# Design review of a minibinder against an Acinetobacter transcriptional regulator

A helical valine, flanked in sequence by an arginine and a glutamine, is the most distinctive residue of this site, a hydrophobic side chain between polar neighbours. The target is a transcriptional regulator from Acinetobacter, and the sequence used may be one domain of it.

Target sequence: MQNLKEINRAELAKRRKDIFESLKPEDQIKLRKFQATIRVQFCNQQAAAEAFDCSQGSISRYLSGEVPVPYNVARRLEELTNGAIKVDQILRD

Starting minibinder, 89 residues: SLDEKLREEAAELLREALEEGDYERMAEIIAEFVEKEGASPEVVAEALKELGLSDKQKRALGKAMFRLMQERKKASDAFYNIIYLMAEQ

Co-folded model of the target and the binder:
């Protein structure tokens, strides 16, 4: 029985939902673009963290929307995707 | 309901393309349902869930969806939402 694991996952999902719903509509769109791009570009968050030379914790906070994606990460994504995603589609105001 | 009908129709067409390994056609089918039939990202994601895609298949479809947006020179908020919802399955 893994009730503690299930509770922790539910609490994380609730927190991510709350963060997302707190964002302005335009920032919600930008976050979804970031999330989709990361999922397409990398097999896991560790690979993304290595590509951006940052911690997995930082990637997790960018993905949840708790912390805005910084310019250097957005620019690196534009480079990696050969322009399929642009900095201005990701940076929040 | 309309949403249930759209989900069933999308799943049928997507399954046919998946059986052929044609991720480019899957992306085109998704675009048709979103743009012409008014299917929401959630309806399409539910249709995709019925297919039981592996993580590799989800990434392949996501890449095909990015390529289609690039070819059309047209970003699609619905496409980004669908990719995200599919990955969270």
């Amino acid at each position: 029985m893994q009730n503690l694991k299930e509770i922790n996952r539910a609490e994380l999902a609730k927190r991510r939902k709350d963060i997302f719903e707190s964002l302005k509509p335009e920032d919600q769109i930008k976050l979804r673009k970031f999330q989709a791009t990361i999922r397409v570009q990398f097999c896991n968050q560790q690979a993304a963290a290595e590509a951006f030379d940052c911690s997995q914790g930082s990637i997790s906070r960018y993905l949840s929307g708790e912390v805005p994606v910084p310019y250097n990460v957005a620019r690196r994504l534009e480079e990696l995707t050969n322009g399929a995603i642009k900095v201005d589609q990701i940076l929040r105001d | 309901s309309l949403d249930e009908k759209l989900r069933e129709e999308a799943a049928e067409l997507l399954r046919e393309a998946l059986e052929e390994g044609d991720y480019e056609r899957m992306a085109e089918i998704i675009a048709e349902f979103v743009e012409k039939e008014g299917a929401s990202p959630e309806v399409v994601a539910e249709a995709l869930k019925e297919l039981g895609l592996s993580d590799k298949q989800k990434r392949a479809l996501g890449k095909a969806m990015f390529r289609l947006m690039q070819e059309r020179k047209k970003a699609s908020d619905a496409f980004y939402n669908i990719i995200y919802l599919m990955a969270e399955q």

In the starting model, binder helix 4 placed Lys63 against that valine, target Val40. Binder Phe66 lay on target Ala36, Thr37 and Val40, and binder Gln70 on target Ala84. From binder helix 5, Asp77 touched target Ile29, Tyr80 met target Lys33, Ala36 and Ile85, Ile83 covered target Ala36, and Tyr84 lay along target Arg32 and Gln35. Binder Ala87 and Glu88 both met target Arg39, the latter through a salt bridge.

All structures and binding outcomes here were predicted by computation, and none was measured. A script chose the mutations, always in the binder, and each trial was built on and compared with the best design so far, called the reference.

Trial 1. Due to Arg59Gln + Phe66Pro, the predicted interaction was severely undermined. Binder Arg59 had only grazed target Arg39, Val40, Phe42 and Cys43, whereas Phe66 had rested on the target helix. The variant could not be placed reliably. Proline probably disrupted helix 4 as well as removing the ring, although the two mutations were not separated.

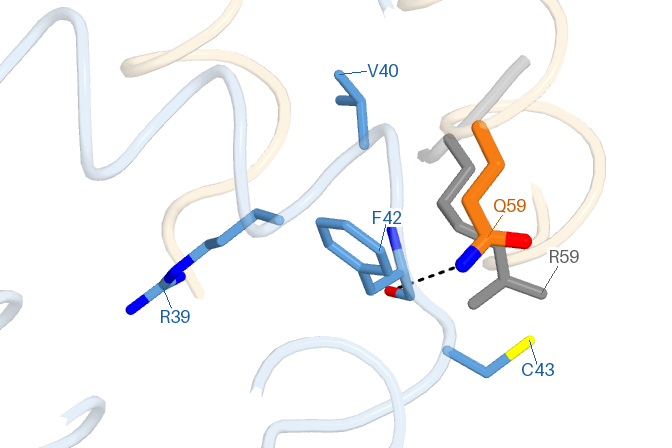
Arg59Gln, with the old side chain in gray, the new one in orange, and target Arg39, Val40, Phe42 and Cys43 in blue. Throughout, dashed lines are the polar contacts of just the one model drawn; the description keeps to bonds found in a majority of the models.

Trial 2. Ile83Tyr pushed predicted binding sharply downward. The isoleucine on helix 5 had sat against target Ala36, and with tyrosine no dependable complex emerged. An alanine lets a partner helix approach closely, so there may have been no room for a long aromatic side chain.

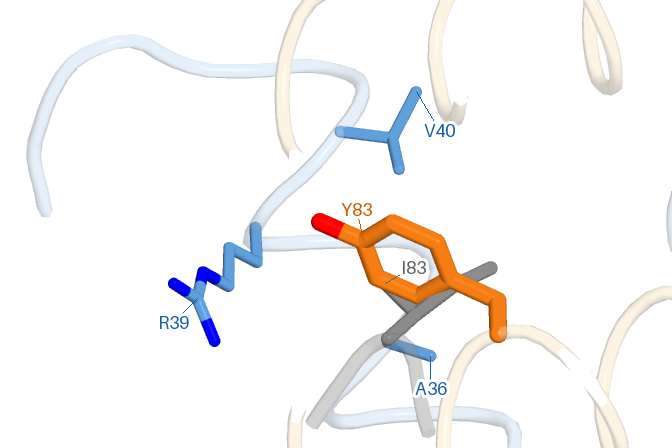
Ile83Tyr beside target Ala36, Arg39 and Val40.

Trial 3. The consequence of Phe66Leu + Tyr80Phe was greatly strengthened binding in the model, and this variant became the reference. Binder Leu66 kept target Val40 and exchanged target Ala36 and Thr37 for Ala84. Binder Phe80 kept target Lys33 and Ile85 but left Ala36. Elsewhere, binder Arg59 settled on target Val40, Asp77 traded target Ile29 for a salt bridge with target Lys33, and Tyr84 gained a hydrogen bond to target Arg32. The smaller side chains may have let both helices seat better, but neither mutation could be credited alone.

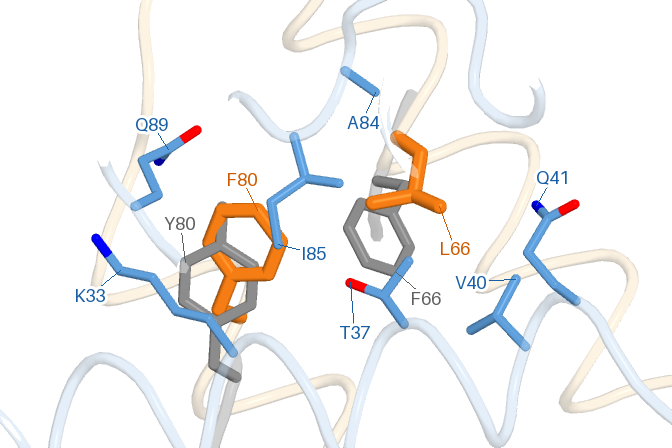
Phe66Leu + Tyr80Phe among target Lys33, Thr37, Val40, Ala84 and Ile85.

Trial 4. The change was Ala75Gln, and the computed verdict was stabilizing for binding. Alanine in this binder loop had scarcely reached target Gln89. Glutamine lay against that residue and hydrogen bonded both to it and to the backbone of target Ala84. Its length and terminal amide apparently bridged a gap to polar groups that a methyl could not use. The mutation was carried into the reference.

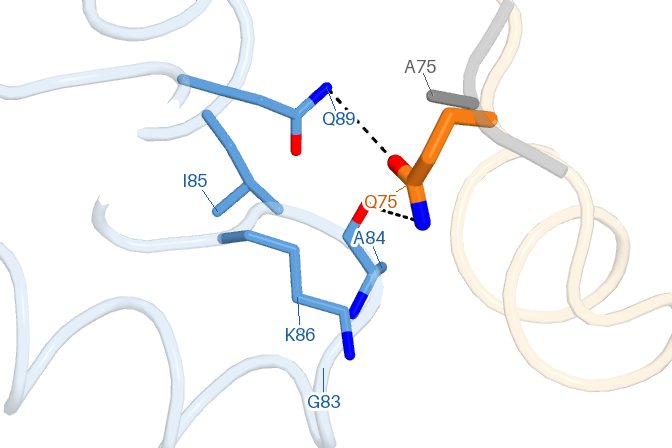
Ala75Gln with target Gly83, Ala84, Ile85, Lys86 and Gln89.

Trial 5. In the prediction, Tyr84His appeared to compromise binding. Histidine on helix 5 retained the hydrogen bond and packing with target Arg32 but lost contact with target Gln35. The smaller ring probably covered too little of the target helix, a loss that the hydrogen bond did not offset.

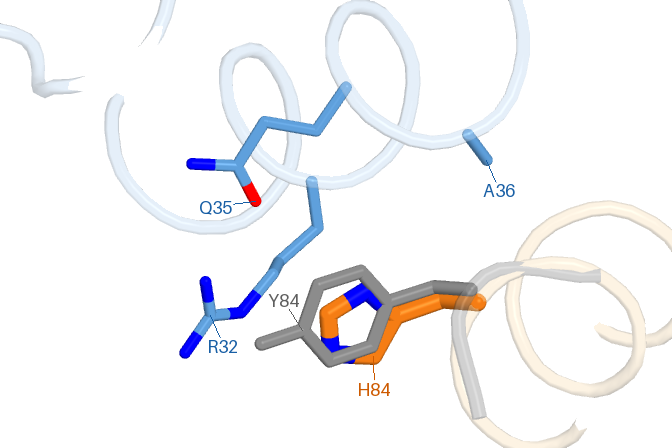
Tyr84His facing target Arg32, Gln35 and Ala36.

Trial 6. Due to Phe80Ser + Ile83Lys, the modelled interaction was badly undermined. Binder Phe80 had contacted target Lys33 and Ile85, and binder Ile83 target Ala36, but the variant found no convincing binding position. Removing a ring and adding a charge one helical turn away plausibly spoiled the hydrophobic face of helix 5, with each mutation's share unknown.

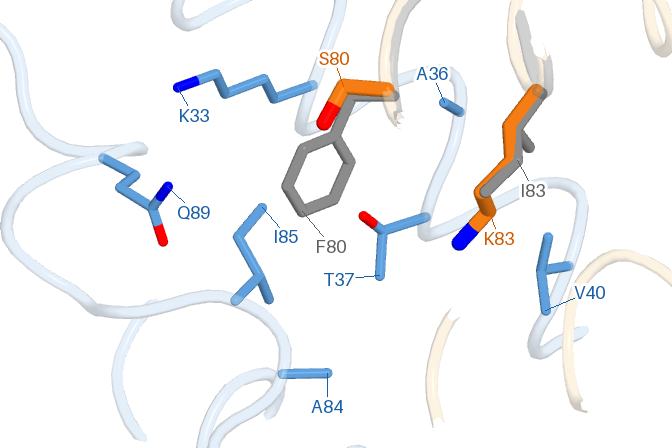
Phe80Ser + Ile83Lys laid onto the reference pose, near target Lys33, Ala36, Thr37, Val40 and Ile85.

Trial 7. Basically, Ala87Gln moved predicted binding nowhere, and the reference stood. Binder Ala87 had touched target Arg39 and hydrogen bonded to it through its own backbone. Glutamine touched target Ala36 and Arg39 and bonded to the backbone of target Ala36 instead. Exchanging one hydrogen bond for another seems to have been an even trade.

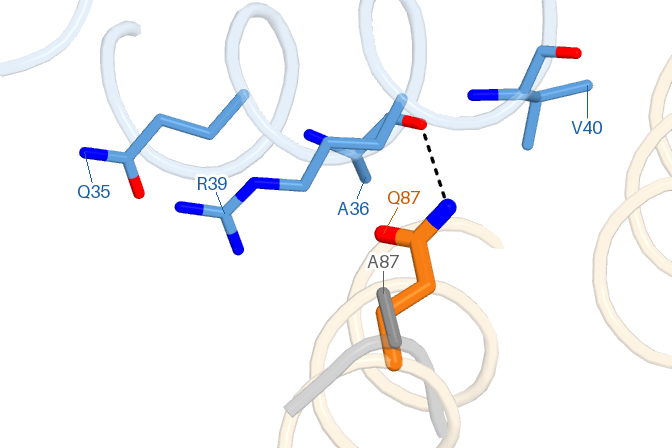
Ala87Gln alongside target Gln35, Ala36, Arg39 and Val40.

Trial 8. The consequence of Asp77Ala was weakened predicted binding. The salt bridge to target Lys33 disappeared, and alanine made no lasting contact. Binder Leu66 also left target Ala84, and binder Tyr84 lost its hydrogen bond to target Arg32, although Gln70 gained one to the backbone of target Asn82. The charge pair may have helped to hold the wider interface in position.

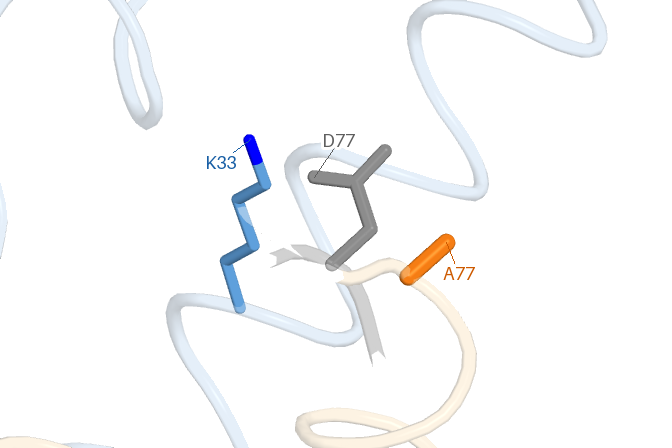
Asp77Ala opposite target Lys33.

Trial 9. For Lys63Val + Tyr84Leu, the computed verdict was strongly destabilizing for binding. Binder Val63 still touched target Val40, as lysine had. Binder Leu84 kept target Arg32 and Gln35 and added Ala36, but the hydrogen bond to that arginine was gone, as was the salt bridge from binder Glu88 to target Arg39. These polar losses may have contributed, but a cost from Val63 could not be excluded.

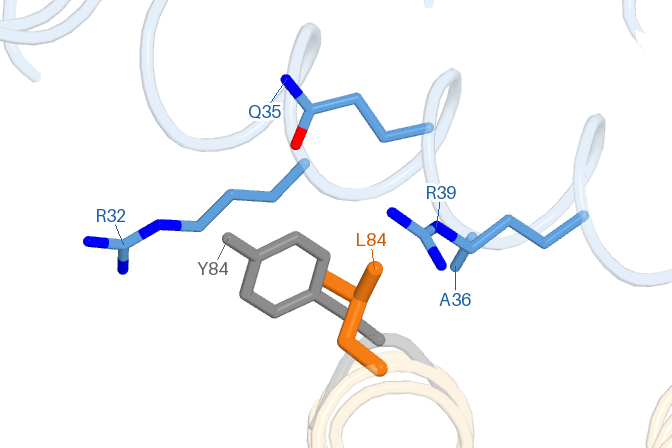
Tyr84Leu with target Arg32, Gln35, Ala36 and Arg39.

Trial 10. As modelled, Gln70Val + Phe80Tyr appeared to be neutral and was not kept. Binder Val70 held target Ala84 but gave up target Asn82. Binder Tyr80 kept target Lys33 and Ile85 and added a hydrogen bond to the backbone of target Ala84, while binder Gln75 lost its packing against target Gln89. Either both mutations were tolerated or their effects cancelled.

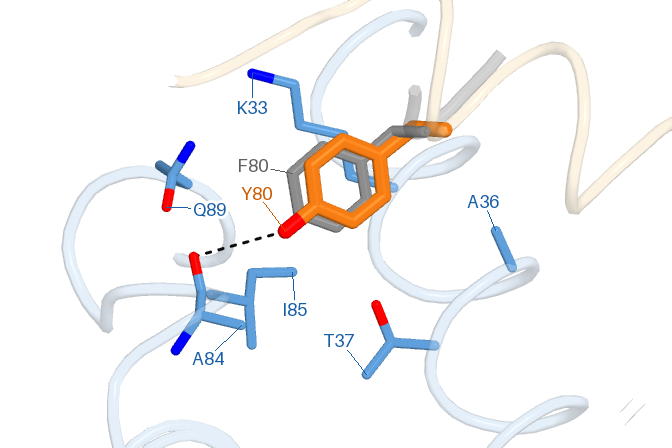
Phe80Tyr amid target Lys33, Ala36, Ala84, Ile85 and Gln89.

Trial 11. Due to Arg59Val, the predicted interaction was undermined. Arginine had stretched from helix 4 to target Val40 and Cys43, whereas valine merely brushed target Arg39 and Val40. Binder Gln75 swapped its hydrogen bond to target Gln89 for one to the backbone of target Gly83, and binder Asp77 added packing against target Lys33. Valine was probably too short to cover this edge of the site.

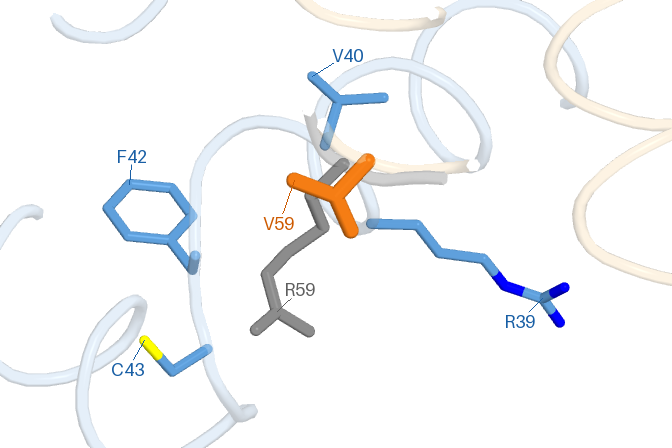
Arg59Val near target Arg39, Val40, Phe42 and Cys43.

Trial 12. Arg59Met pushed predicted binding neither up nor down, so the reference kept arginine. Methionine lay on target Phe42 and Cys43, where arginine had met target Val40 and Cys43. Taken with the valine result, this suggested that a long, flexible side chain mattered more here than a positive charge.

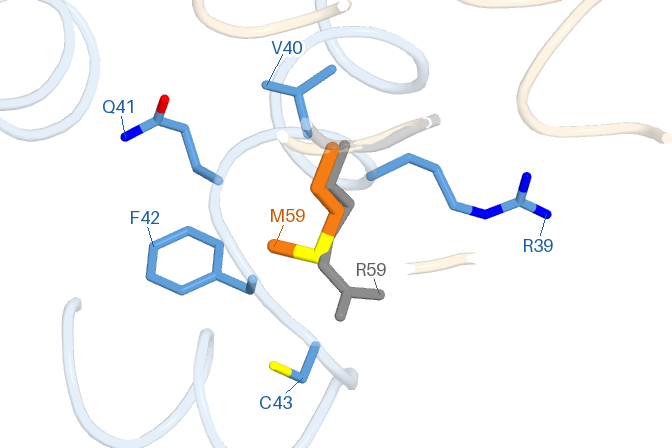
Arg59Met beside the target stretch from Arg39 to Cys43.

Trial 13. The consequence of Ala87Phe was strengthened binding in the prediction, and the variant became the reference. The ring on helix 5 kept contact with target Arg39 and extended to target Val40. Both the backbone hydrogen bond to that arginine and its salt bridge with binder Glu88 were lost. Covering the valine and the arginine's aliphatic stem apparently outweighed those losses, offering a hydrophobic surface that glutamine had lacked.

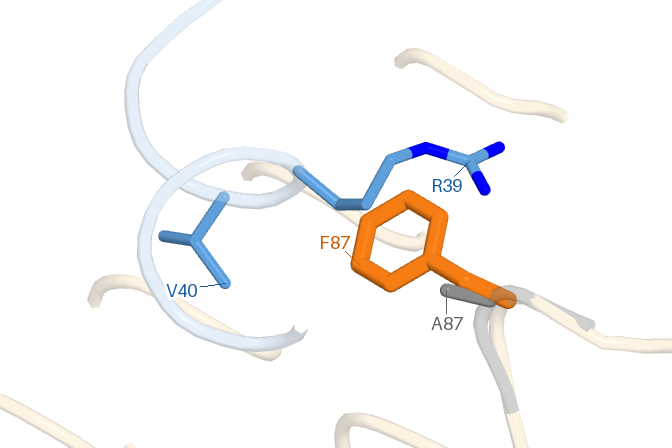
Ala87Phe with target Arg39 and Val40.

Trial 14. The change was Leu66Tyr, and the predicted verdict was strongly destabilizing for binding. Tyrosine kept leucine's contacts with target Val40 and Ala84, added target Thr37 and Thr81, and hydrogen bonded to the side chain and backbone of target Thr37. Binder Gln70 also bonded to the backbone of target Asn82. These added contacts did not explain the result, though crowding or the cost of burying a hydroxyl might.

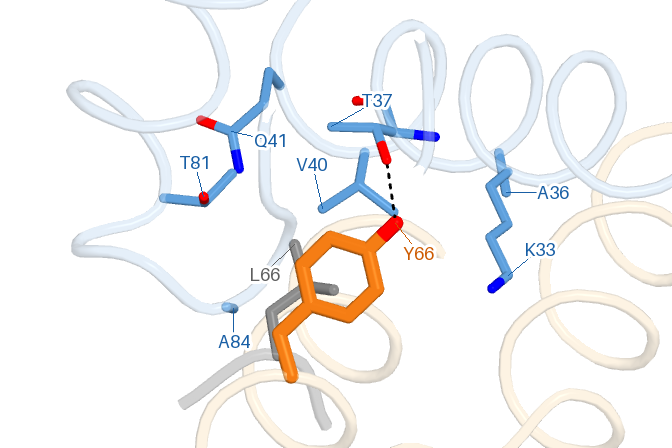
Leu66Tyr among target Thr37, Val40, Gln41, Thr81 and Ala84.

Trial 15. In the model, Arg59Trp + Phe80Gln appeared to compromise binding severely. Binder Arg59 had met target Val40 and Cys43, and binder Phe80 target Lys33 and Ile85, but no trustworthy arrangement was found for the variant. Losing the ring at position 80 was a plausible cause, as in trial 6, although the bulky tryptophan could also have interfered.

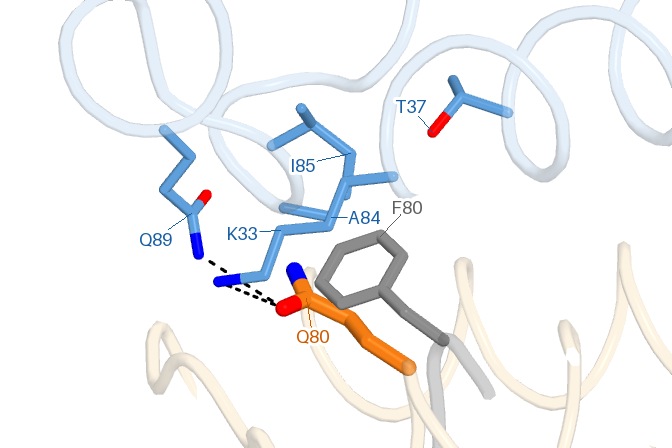
Phe80Gln near target Lys33, Thr37, Ala84, Ile85 and Gln89.

Trial 16. Due to Leu66Ile, the computed interaction was undermined. Isoleucine held target Val40 but lost target Ala84, and binder Tyr84 lost its hydrogen bond to target Arg32. Three gains did not compensate: binder Gln70 bonded to the backbone of target Asn82, Phe80 touched target Ala36, and Glu88 regained its salt bridge with target Arg39. Since the two isomers are the same size, branching closer to the backbone probably made the poorer fit.

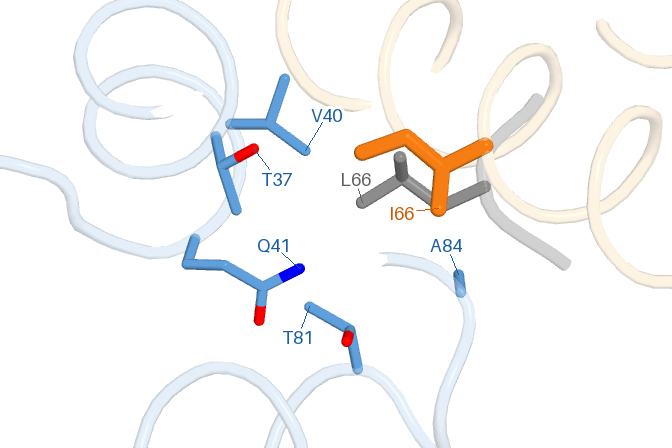
Leu66Ile facing target Thr37, Val40, Gln41, Thr81 and Ala84.

Trial 17. Phe80Arg pushed predicted binding steeply downward. The ring had rested on target Lys33 and Ile85, and with arginine the binder had no reliable placement. A positive charge probably suited neither the lysine nor the hydrophobic isoleucine. This single mutation showed that position 80 was sensitive in its own right.

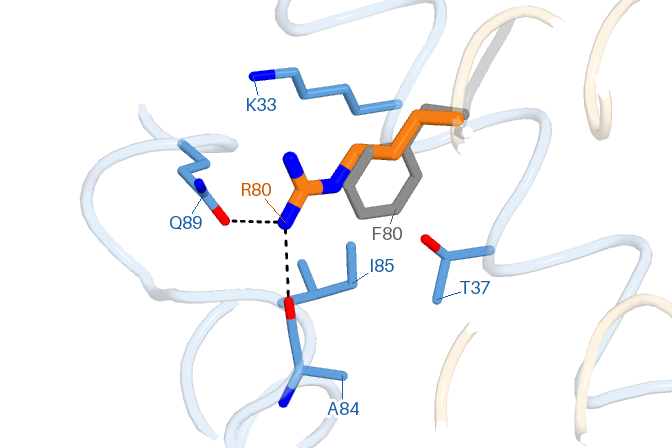
Phe80Arg with target Lys33, Thr37, Ala84, Ile85 and Gln89.

The best design overall was the reference from trial 13, carrying Phe66Leu + Ala75Gln + Tyr80Phe + Ala87Phe. It was predicted to bind far better than the start, and its interface was modelled with confidence.

Final sequence: SLDEKLREEAAELLREALEEGDYERMAEIIAEFVEKEGASPEVVAEALKELGLSDKQKRALGKAMLRLMQERKKQSDAFFNIIYLMFEQ

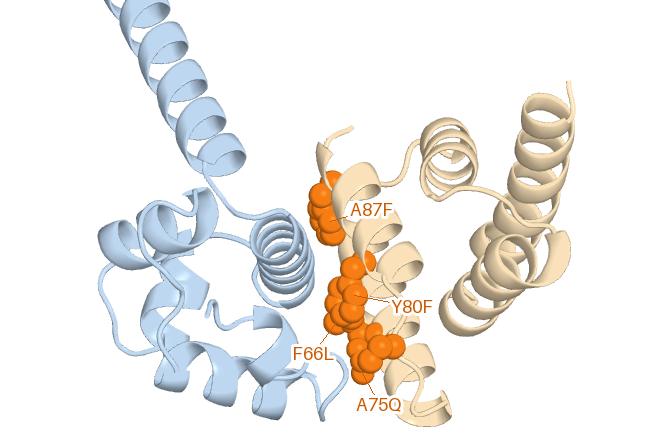
The whole final complex, with the target in pale blue, the binder in pale orange, and side chains that differ from the start as orange spheres.

The predictions favored closely fitted hydrophobic side chains over target Ala36, Val40, Ala84 and Ile85. On the binder, that meant leucine at 66, an aromatic ring at 80, isoleucine at 83 and phenylalanine at 87. Around these they favored binder Gln75 for target Gln89 and the nearby backbone, binder Asp77 for target Lys33, and binder Tyr84 across target Arg32 and Gln35. Binder position 59 did best with a long, flexible side chain, arginine or methionine, reaching target Cys43. Binder Lys63 and Gln70 also made contact, but neither was changed alone.

The predictions argued against valine at binder position 59, tyrosine or isoleucine at 66, alanine at 77, arginine at 80, tyrosine at 83 and histidine at 84. Proline in helix 4, leucine at 84 and other polar replacements for the ring at 80 or the isoleucine at 83 were suspect, though tested only in pairs. Overall, the predictions favored a matching shape at the centre of the site and sufficient reach at its edges, while extra hydrogen bonds alone were a poor guide.